Scientist: What is the target?

Colleague: A ferritin from Myxococcota, possibly just one domain of the protein. The site is a loop and the helix that follows it.

Scientist: The target sequence is: MARDVIEVLNDLIQLDRDAIAAYDQAVEACERASVREPLARFRDDHARHVTDLSALVTSLGGAPAQTRDLKGKLIEGFTAITSFGDQSALLAMRGNEELTNRKYEAALNEALTVEARAVVERNRADEQRHLAWIKDALSRKVWEQAA

The starting binder, an antibody Fv, is: VH: EVKLHQSGAELVNPGASVKISCKAPGYTFTKSPMEWVKQRPGHGLEWIGEINPGSGDTNYNEKFKDKATFTADTSSNTAYMQLSSLTSDDSAVYYCAKDNIQYWGQGTTVTVSS VL: DIELTQSPSSMYASLGERVTITCKASQDIGGAINWFQQKPGKSPKTLIYHADQLMDGVPSRFSGSGSGQDYSLIISSLEFEDMGIYYCLQAAFYPITFGGGTKLELK

A model of the two together, with the target as the first chain:
């Protein structure tokens, strides 16, 4: 069954709005600038995704989602910061980016217009880059490294 | 390591209220939500809800929103859950937990007499 | 609500066996899953958090894996003290939900 393109794009907008909120918490809790600054840049990428997807929805005659999806809302505790700061932030954002990567992949399996597909693919590439960086930071245990 | 210490067992009459306390270490008390969990034989585990001790914000499982009330006292690093209008269905072991339910309290048994 | 289906509901295993317990979520939970053990009359003890992170003090024979909707707890070589009930929980979406448990008994 084909889903409506506007519905697919709005689901992604809500996903990116949830990610922004999660990244704001993670950035707040980071202890090292070498962790905080990349996560802040990833947060900004999610904000651009909301902007670009919203413009696309409007151009298609739809109303862009303005709020987070309360029913599918990620628990802020899932992204809540524990005693370790950097490790907890990275683990939480790994989970977030794994979810966003899979949701963007699923969206590309829908019947999208040429323009919508291009936007979604570009946003997905950011999500893949975010996840790769986070996984590398976790594997290297960057929160344990001395200066 | 987060060690959570709960108040002792309660034997209460139907229709009464009970208040369970959970004390956490000060260094972690406001850094994550306090979660509350109910365990009964045959019903598994059920999340009652959470309180963010720093902000006071609460989130209740819809099933328990008229049953449980959460408060927190940052001066004593203690969270509280009040259960009201008790019935036999409220007889259970109640746990507090922290950090997305990574650390568990020892449990508080509530027995509602018939 | 997210349903977590644990398999098996109970099992017998011999000392030294590799034990695998699974937890399937009704939707993608992004690795926001904990595994905990409960022995009779005792409070729960978390073994694994964030799908694959071992809690401090938990023996290295325990491990977790999985992504998306499908997760596993693995005991590489079963020991006598591992008897008890094992649960998964998800903390990705409200309300937090629990699996039905897996009772592990020694032969």
């Amino acid at each position: 069954m084909a889903r409506d393109v506007i519905e697919v794009l709005n689901d992604l907008i809500q996903l990116d709005r949830d990610a922004i909120a999660a990244y704001d918490q993670a950035v707040e809790a980071c202890e090292r600038a070498s962790v905080r600054e990349p996560l802040a840049r990833f947060r900004d990428d999610h904000a651009r995704h909301v902007t670009d997807l919203s413009a696309l929805v409007t151009s298609l005659g739809g109303a862009p989602a303005q709020t987070r999806d309360l029913k599918g809302k990620l628990i802020e505790g899932f992204t809540a910061i524990t005693s370790f700061g950097d490790q907890s932030a990275l683990l939480a954002m790994r989970g977030n980016e794994e979810l966003t990567n899979r949701k963007y992949e699923a969206a590309l399996n829908e019947a999208l217009t040429v323009e919508a597909r291009a936007v979604v693919e570009r946003n997905r590439a950011d999500e893949q880059r975010h996840l790769a960086w986070i996984k590398d930071a976790l594997s290297r245990k960057v929160w344990e490294q001395a200066a | 390591e987060v060690k959570l210490h709960q108040s002792g067992a309660e034997l209460v009459n139907p229709g009464a209220s009970v208040k369970i306390s959970c004390k956490a270490p000060g260094y972690t008390f406001t850094k994550s939500p306090m979660e509350w969990v109910k365990q009964r034989p045959g019903h598994g585990l059920e999340w009652i809800g959470e309180i963010n001790p720093g902000s006071g914000d609460t989130n209740y499982n819809e099933k328990f929103k008229d049953k449980a009330t959460f408060t927190a006292d940052t001066s004593s690093n203690t969270a509280y859950m009040q259960l009201s209008s008790l019935t036999s269905d409220d007889s259970a072991v109640y746990y507090c937990a922290k950090d997305n339910i990574q650390y568990w309290g020892q449990g508080t048994t509530v027995t509602v007499s018939s | 609500d997210i349903e977590l289906t644990q398999s098996p509901s109970s099992m017998y295993a011999s000392l030294g066996e590799r034990v695998t317990i699974t937890c399937k979520a009704s939707q993608d939970i992004g690795g926001a899953i904990n595994w905990f053990q409960q022995k009779p009359g005792k409070s729960p003890k978390t073994l694994i958090y964030h799908a694959d992170q071992l809690m401090d003090g938990v023996p290295s024979r325990f491990s977790g894996s999985g992504s998306g909707q499908d997760y596993s707890l693995i005991i590489s070589s079963l020991e006598f003290e591992d008897m008890g009930i094992y649960y998964c929980l998800q903390a990705a979406f409200y309300p937090i939900t629990f699996g039905g448990g897996t009772k592990l008994e020694l032969k």

How does it sit on that site?

Colleague: Mainly through its light chain. I number each chain sequentially, with H: for heavy, L: for light and no prefix for the target. CDR-L1 and CDR-L2 meet the helix at Leu91, Arg94, Leu99 and Arg102, while CDR-L3 lies along the loop from Gly72 to Ile75. The structures, and every effect on binding, are computed predictions rather than measurements. Each mutant is compared with the template, the best design so far.

Scientist: Take L:Asp28 to Gln, in CDR-L1. The aspartate rests against Leu99 and Arg102 and forms a salt bridge with that arginine.

Colleague: The predicted effect is negative. Glutamine hydrogen-bonds to Arg102, but the binder shifts, and L:Phe93 loses touch with Lys73. A neutral amide is probably a poor substitute for a carboxylate opposite a positive charge.

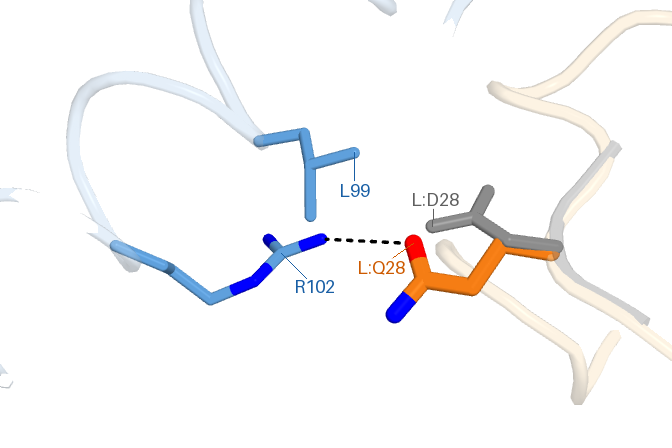
L:Asp28 to Gln near Leu99 and Arg102, with the old side chain gray, the new one orange and the target's residues blue. The close-ups each come from a single predicted structure, whose polar contacts are dashed; the text goes by what most predictions agree on, which may be fewer bonds.

Scientist: What about L:Asp28 to Tyr together with H:Asn100 to Glu? That CDR-H3 asparagine only grazes Gly77.

Colleague: Strongly negative in the prediction, with no reliable placement of the binder. Tyrosine cannot form the salt bridge, which is a plausible cause, but the new glutamate could contribute too.

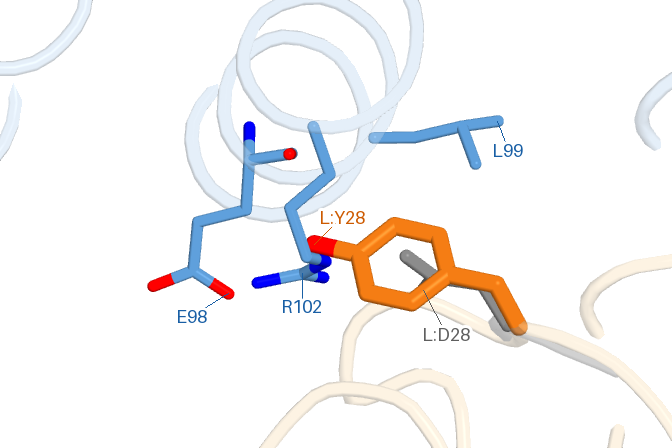
L:Asp28 to Tyr, overlaid on the template's pose, with Glu98, Leu99 and Arg102.

Scientist: And H:Asp99 to Gln, also in CDR-H3? The aspartate has no consistent contact with the target.

Colleague: This swap has a positive predicted effect, and the mutant becomes the template. Glutamine lies against Thr82. Its extra length may let it reach the target, and an uncharged group is generally easier to bury than an unpaired carboxylate.

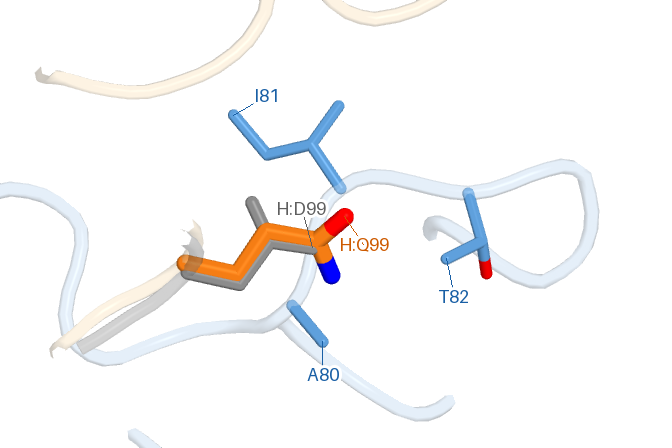
H:Asp99 to Gln beside Ala80, Ile81 and Thr82.

Scientist: In CDR-L3, L:Tyr94 leans on Ile75. Suppose we swap L:Tyr94 to Gly.

Colleague: The computed effect is negative. Glycine makes no lasting contact, and the binder moves. L:Asp28 stops packing against Arg102, L:Ala32 leaves Phe78, and the backbone hydrogen bond between L:Ala92 and Ile75 disappears. Removing the ring takes away hydrophobic surface, and glycine may also loosen the CDR.

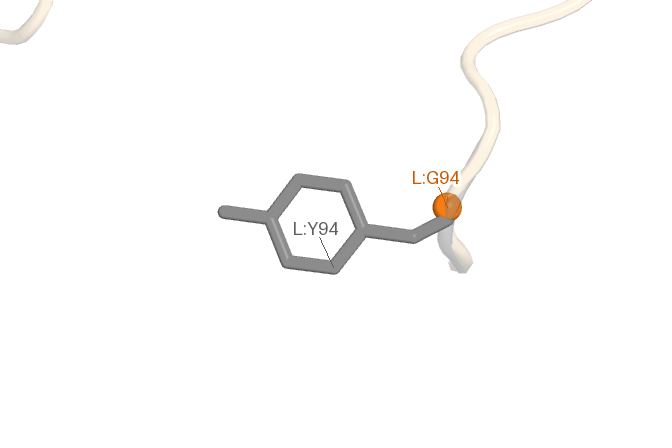
L:Tyr94 to Gly, with the template overlaid on the mutant's pose and no target residue near enough to draw.

Scientist: How about L:His50 to Asp, in CDR-L2? The histidine sits against Phe78 and Leu91 and has a hydrogen bond to Arg94 involving the backbone.

Colleague: A large negative effect is predicted, and the complex has no dependable arrangement. Nearby Arg94 might seem to invite an acid, but the ring's packing partners are hydrophobic. Aspartate probably gives up that packing and puts a charge where it is hard to solvate.

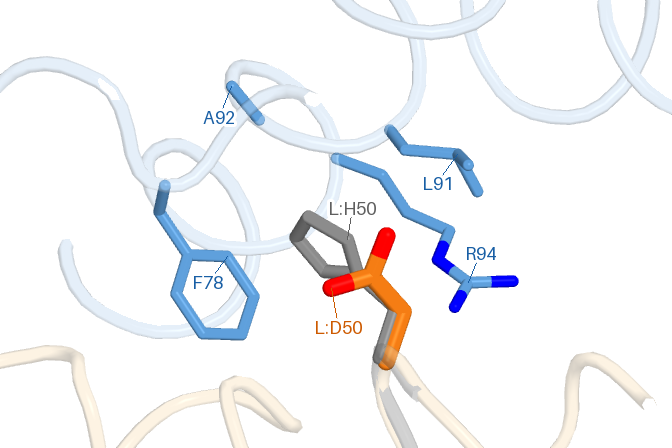
L:His50 to Asp, overlaid on the template's pose, with Phe78, Leu91, Ala92 and Arg94.

Scientist: What does L:Phe93 to Ile do? This CDR-L3 ring lies on Gly72 and Leu74.

Colleague: The predicted effect is neutral, so the template stays. Isoleucine just brushes Leu74. The binder shifts, losing the packing of L:Asp28 on Arg102 and of L:Tyr94 on Ile75, along with the L:Ala92 backbone bond. The contacts don't explain why this costs so little. Some of the same losses accompany the glycine swap, so they may not be the cause there either.

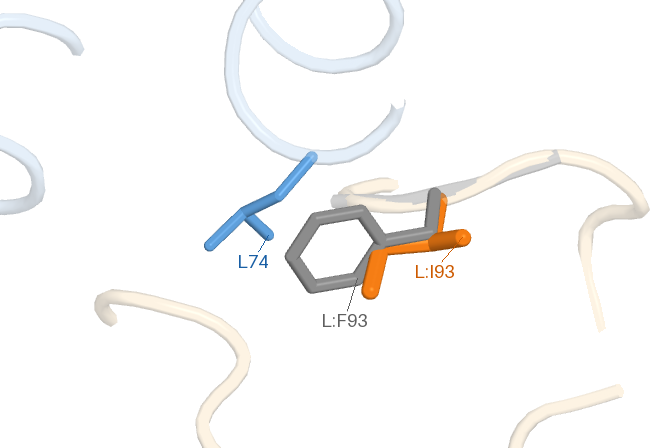
L:Phe93 to Ile next to Leu74.

Scientist: Now L:Phe93 to His, combined with L:Gln53 to Ile. The glutamine, in CDR-L2, touches Leu91.

Colleague: Here the predicted effect is sharply negative, and no trustworthy pose emerges. Histidine may be too polar beside Leu74, or the branched isoleucine may fit badly against Leu91. Neither swap appears alone, so I can't separate them.

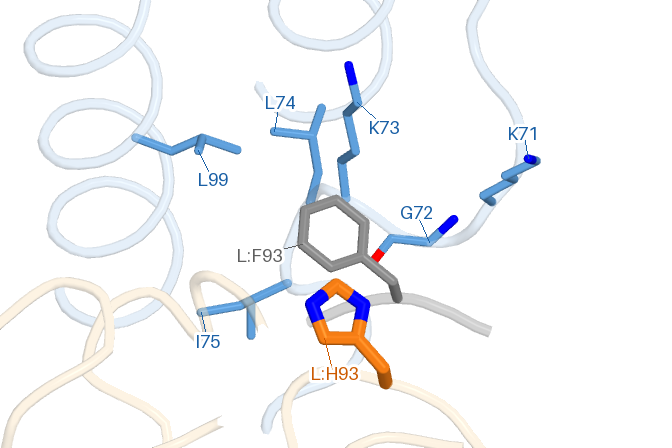
L:Phe93 to His, with the loop from Lys71 to Ile75 and with Leu99.

Scientist: Consider H:Asn52 to Asp with L:Ala32 to Pro. The CDR-H2 asparagine has no stable contact, and the CDR-L1 alanine meets Phe78.

Colleague: Together they have essentially no predicted effect, and neither is kept. Neither new residue holds a contact with the target. The alanine's touch on Phe78 seems dispensable, unless the swaps offset each other.

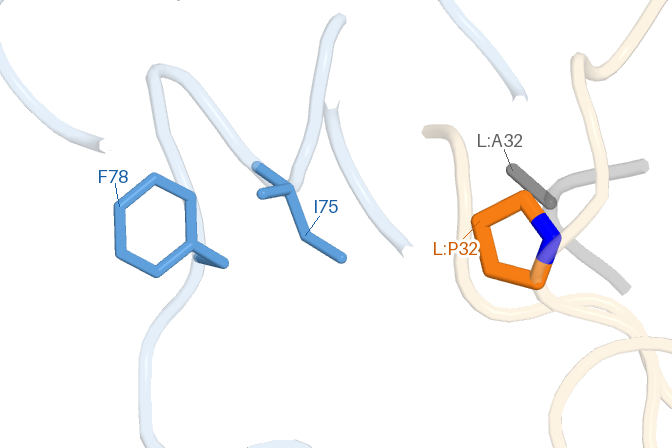
L:Ala32 to Pro near Ile75 and Phe78.

Scientist: What about L:Asp28 to Asn? The aspartate still lies against Leu99 and pairs with Arg102.

Colleague: The prediction shows a heavily negative effect, with no convincing docked position. Asparagine has nearly the same shape, so this points to the charge, in agreement with the glutamine and tyrosine mutants. Glutamine's milder penalty might reflect its longer reach, though that swap is on a different template.

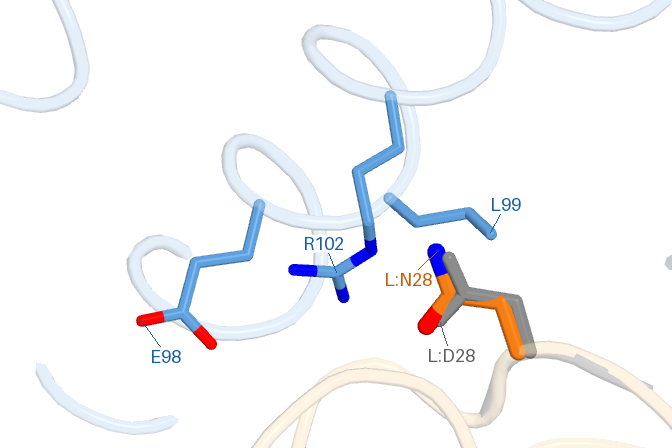
L:Asp28 to Asn, overlaid on the template's pose, with Glu98, Leu99 and Arg102.

Scientist: In CDR-H3, take H:Lys98 to Arg with H:Asn100 to Pro. The lysine has no regular contact. In this template the asparagine packs against Phe78 and hydrogen-bonds to the backbone of Gly77 and Phe78.

Colleague: The pair's predicted effect is positive, and both swaps enter the template. The binder repositions, with the arginine still making no persistent contact and the proline only skimming Ser83. Those contacts don't account for the gain. Proline might stiffen the CDR in a useful shape, but neither swap can be credited alone.

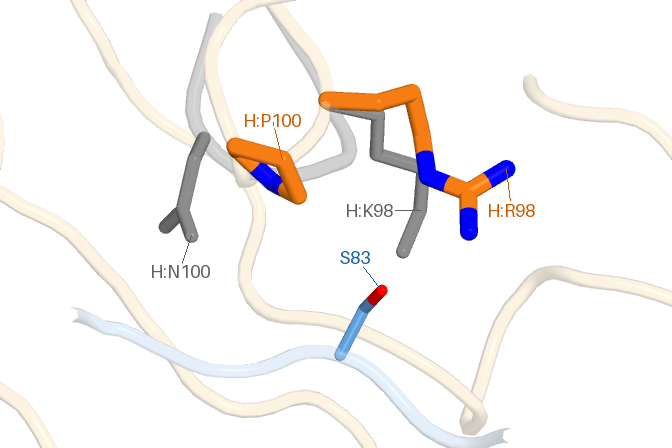
H:Asn100 to Pro and H:Lys98 to Arg, with the previous template overlaid on the mutant's pose and Ser83 shown.

Scientist: And L:His50 to Ser? The histidine now contacts Leu91 and retains its bond to Arg94.

Colleague: That comes out negative in the model. The pose changes, and serine keeps the backbone hydrogen bond but not the packing on Leu91. As with aspartate, losing the ring seems costly. The smaller penalty may be because serine brings no charge.

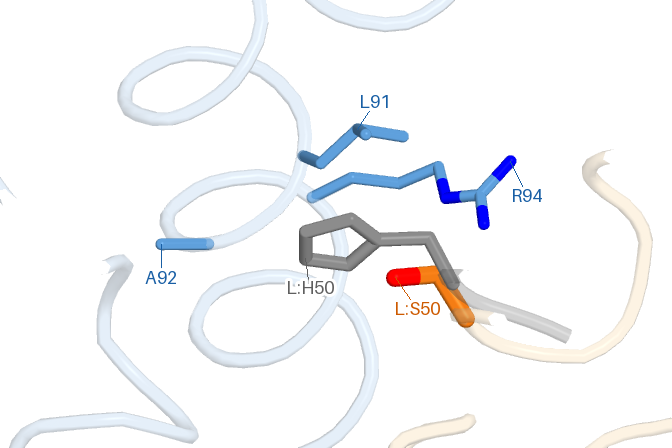
L:His50 to Ser beside Leu91, Ala92 and Arg94.

Scientist: What of H:Ser32 to Tyr plus L:Asp52 to Glu? The CDR-H1 serine lightly touches Ser83, and the CDR-L2 aspartate forms a salt bridge with Arg94.

Colleague: Their combined effect is predicted to be negative. Glutamate preserves the salt bridge, while tyrosine makes only glancing contact with Ala80, Ile81 and Phe84. The ring may add bulk without fitting snugly, or the longer acid may pair less well. The contacts don't settle which.

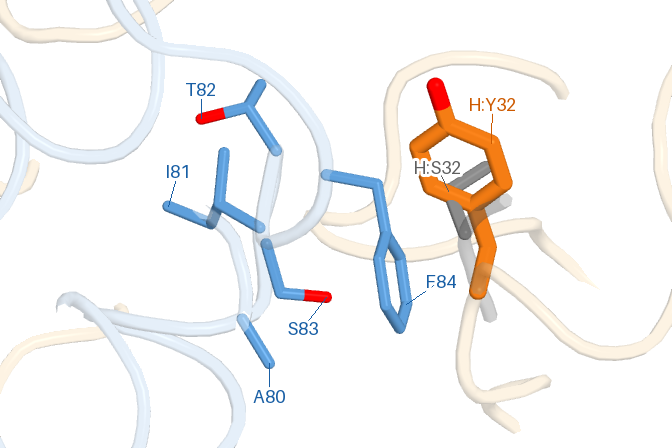
H:Ser32 to Tyr beside the stretch from Ala80 to Phe84.

Scientist: Then L:Ala32 to Phe? In the current template, this alanine has no sustained contact.

Colleague: The modelled effect is positive, making this mutant the template. The binder adjusts, and the ring settles against Ala92, Gly95 and Leu99 on the helix. Alanine and glycine leave a shallow spot on a helix face, and phenylalanine probably covers it while burying hydrophobic surface against the leucine.

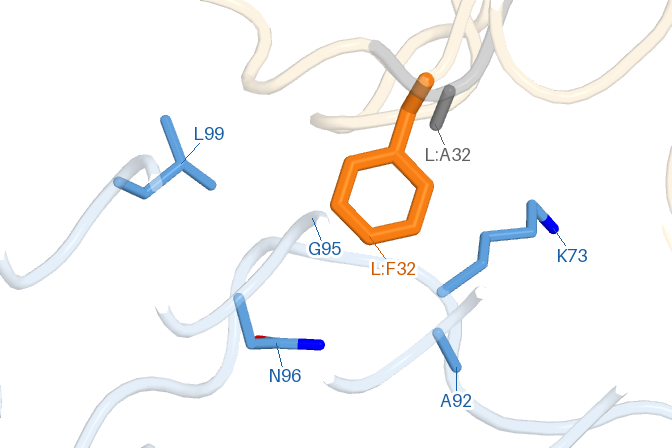
L:Ala32 to Phe with Lys73, Ala92, Gly95, Asn96 and Leu99.

Scientist: Suppose we swap that L:Phe32 to Tyr, along with H:Glu50 to Arg. The CDR-H2 glutamate has no firm contact.

Colleague: For this mutant the predicted effect is negative. The pose moves, and the arginine scarcely reaches Ile75. Tyrosine stays on Ala92 and Gly95 and gains hydrogen bonds to the backbone of Ala92 and Asn96, but loses Leu99. The hydroxyl may pull the ring out of its hydrophobic seat, although the heavy-chain charge reversal could equally be responsible.

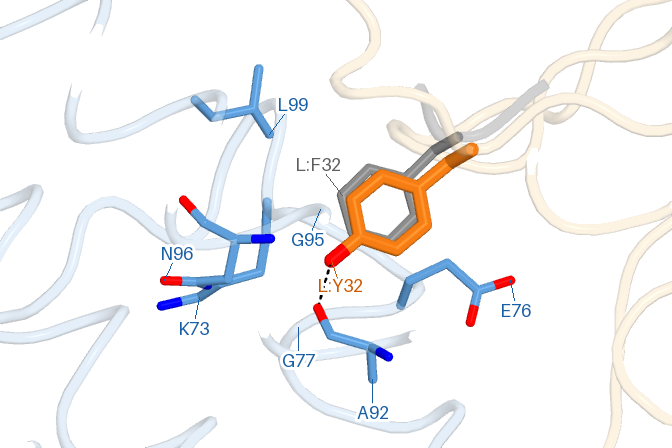
L:Phe32 to Tyr among Lys73, Ala92, Gly95, Asn96 and Leu99.

Scientist: Which design is best overall?

Colleague: The one carrying H:Lys98 to Arg, H:Asp99 to Gln, H:Asn100 to Pro and L:Ala32 to Phe. Relative to the start, the predicted effect is strongly positive, and the interface is modelled with confidence. Its sequence is: VH: EVKLHQSGAELVNPGASVKISCKAPGYTFTKSPMEWVKQRPGHGLEWIGEINPGSGDTNYNEKFKDKATFTADTSSNTAYMQLSSLTSDDSAVYYCARQPIQYWGQGTTVTVSS VL: DIELTQSPSSMYASLGERVTITCKASQDIGGFINWFQQKPGKSPKTLIYHADQLMDGVPSRFSGSGSGQDYSLIISSLEFEDMGIYYCLQAAFYPITFGGGTKLELK

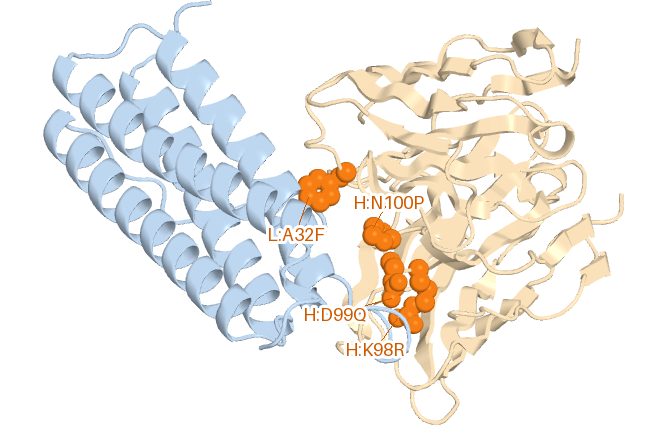
The whole final complex, with the target pale blue, the binder pale orange and the side chains that differ from the start as orange spheres.

Scientist: So what does this target want from a binder?

Colleague: The predictions favor a hydrophobic grip on the helix, flanked by acids facing its arginines. L:Asp28 pairs with Arg102, where the negative charge appears essential. L:Asp52 pairs with Arg94, though its role is never isolated. Between them, L:Phe32 covers Ala92, Gly95 and Leu99, and L:His50 and L:Gln53 lie against Leu91. L:Phe93 ends up on Leu99, and isoleucine is tolerated there in an earlier template.

On the loop side, they favor neutral glutamine over aspartate at H:99, which in the final design packs against Phe78 and hydrogen-bonds to the Gly77 backbone. H:Arg98 and H:Pro100 are supported only as a pair.

They argue against neutralizing L:Asp28, putting a small or acidic residue in place of L:His50, and cutting L:Tyr94 back to glycine. Extra hydrogen bonds are no guarantee of a better prediction either, as the mutant carrying L:Tyr32 shows.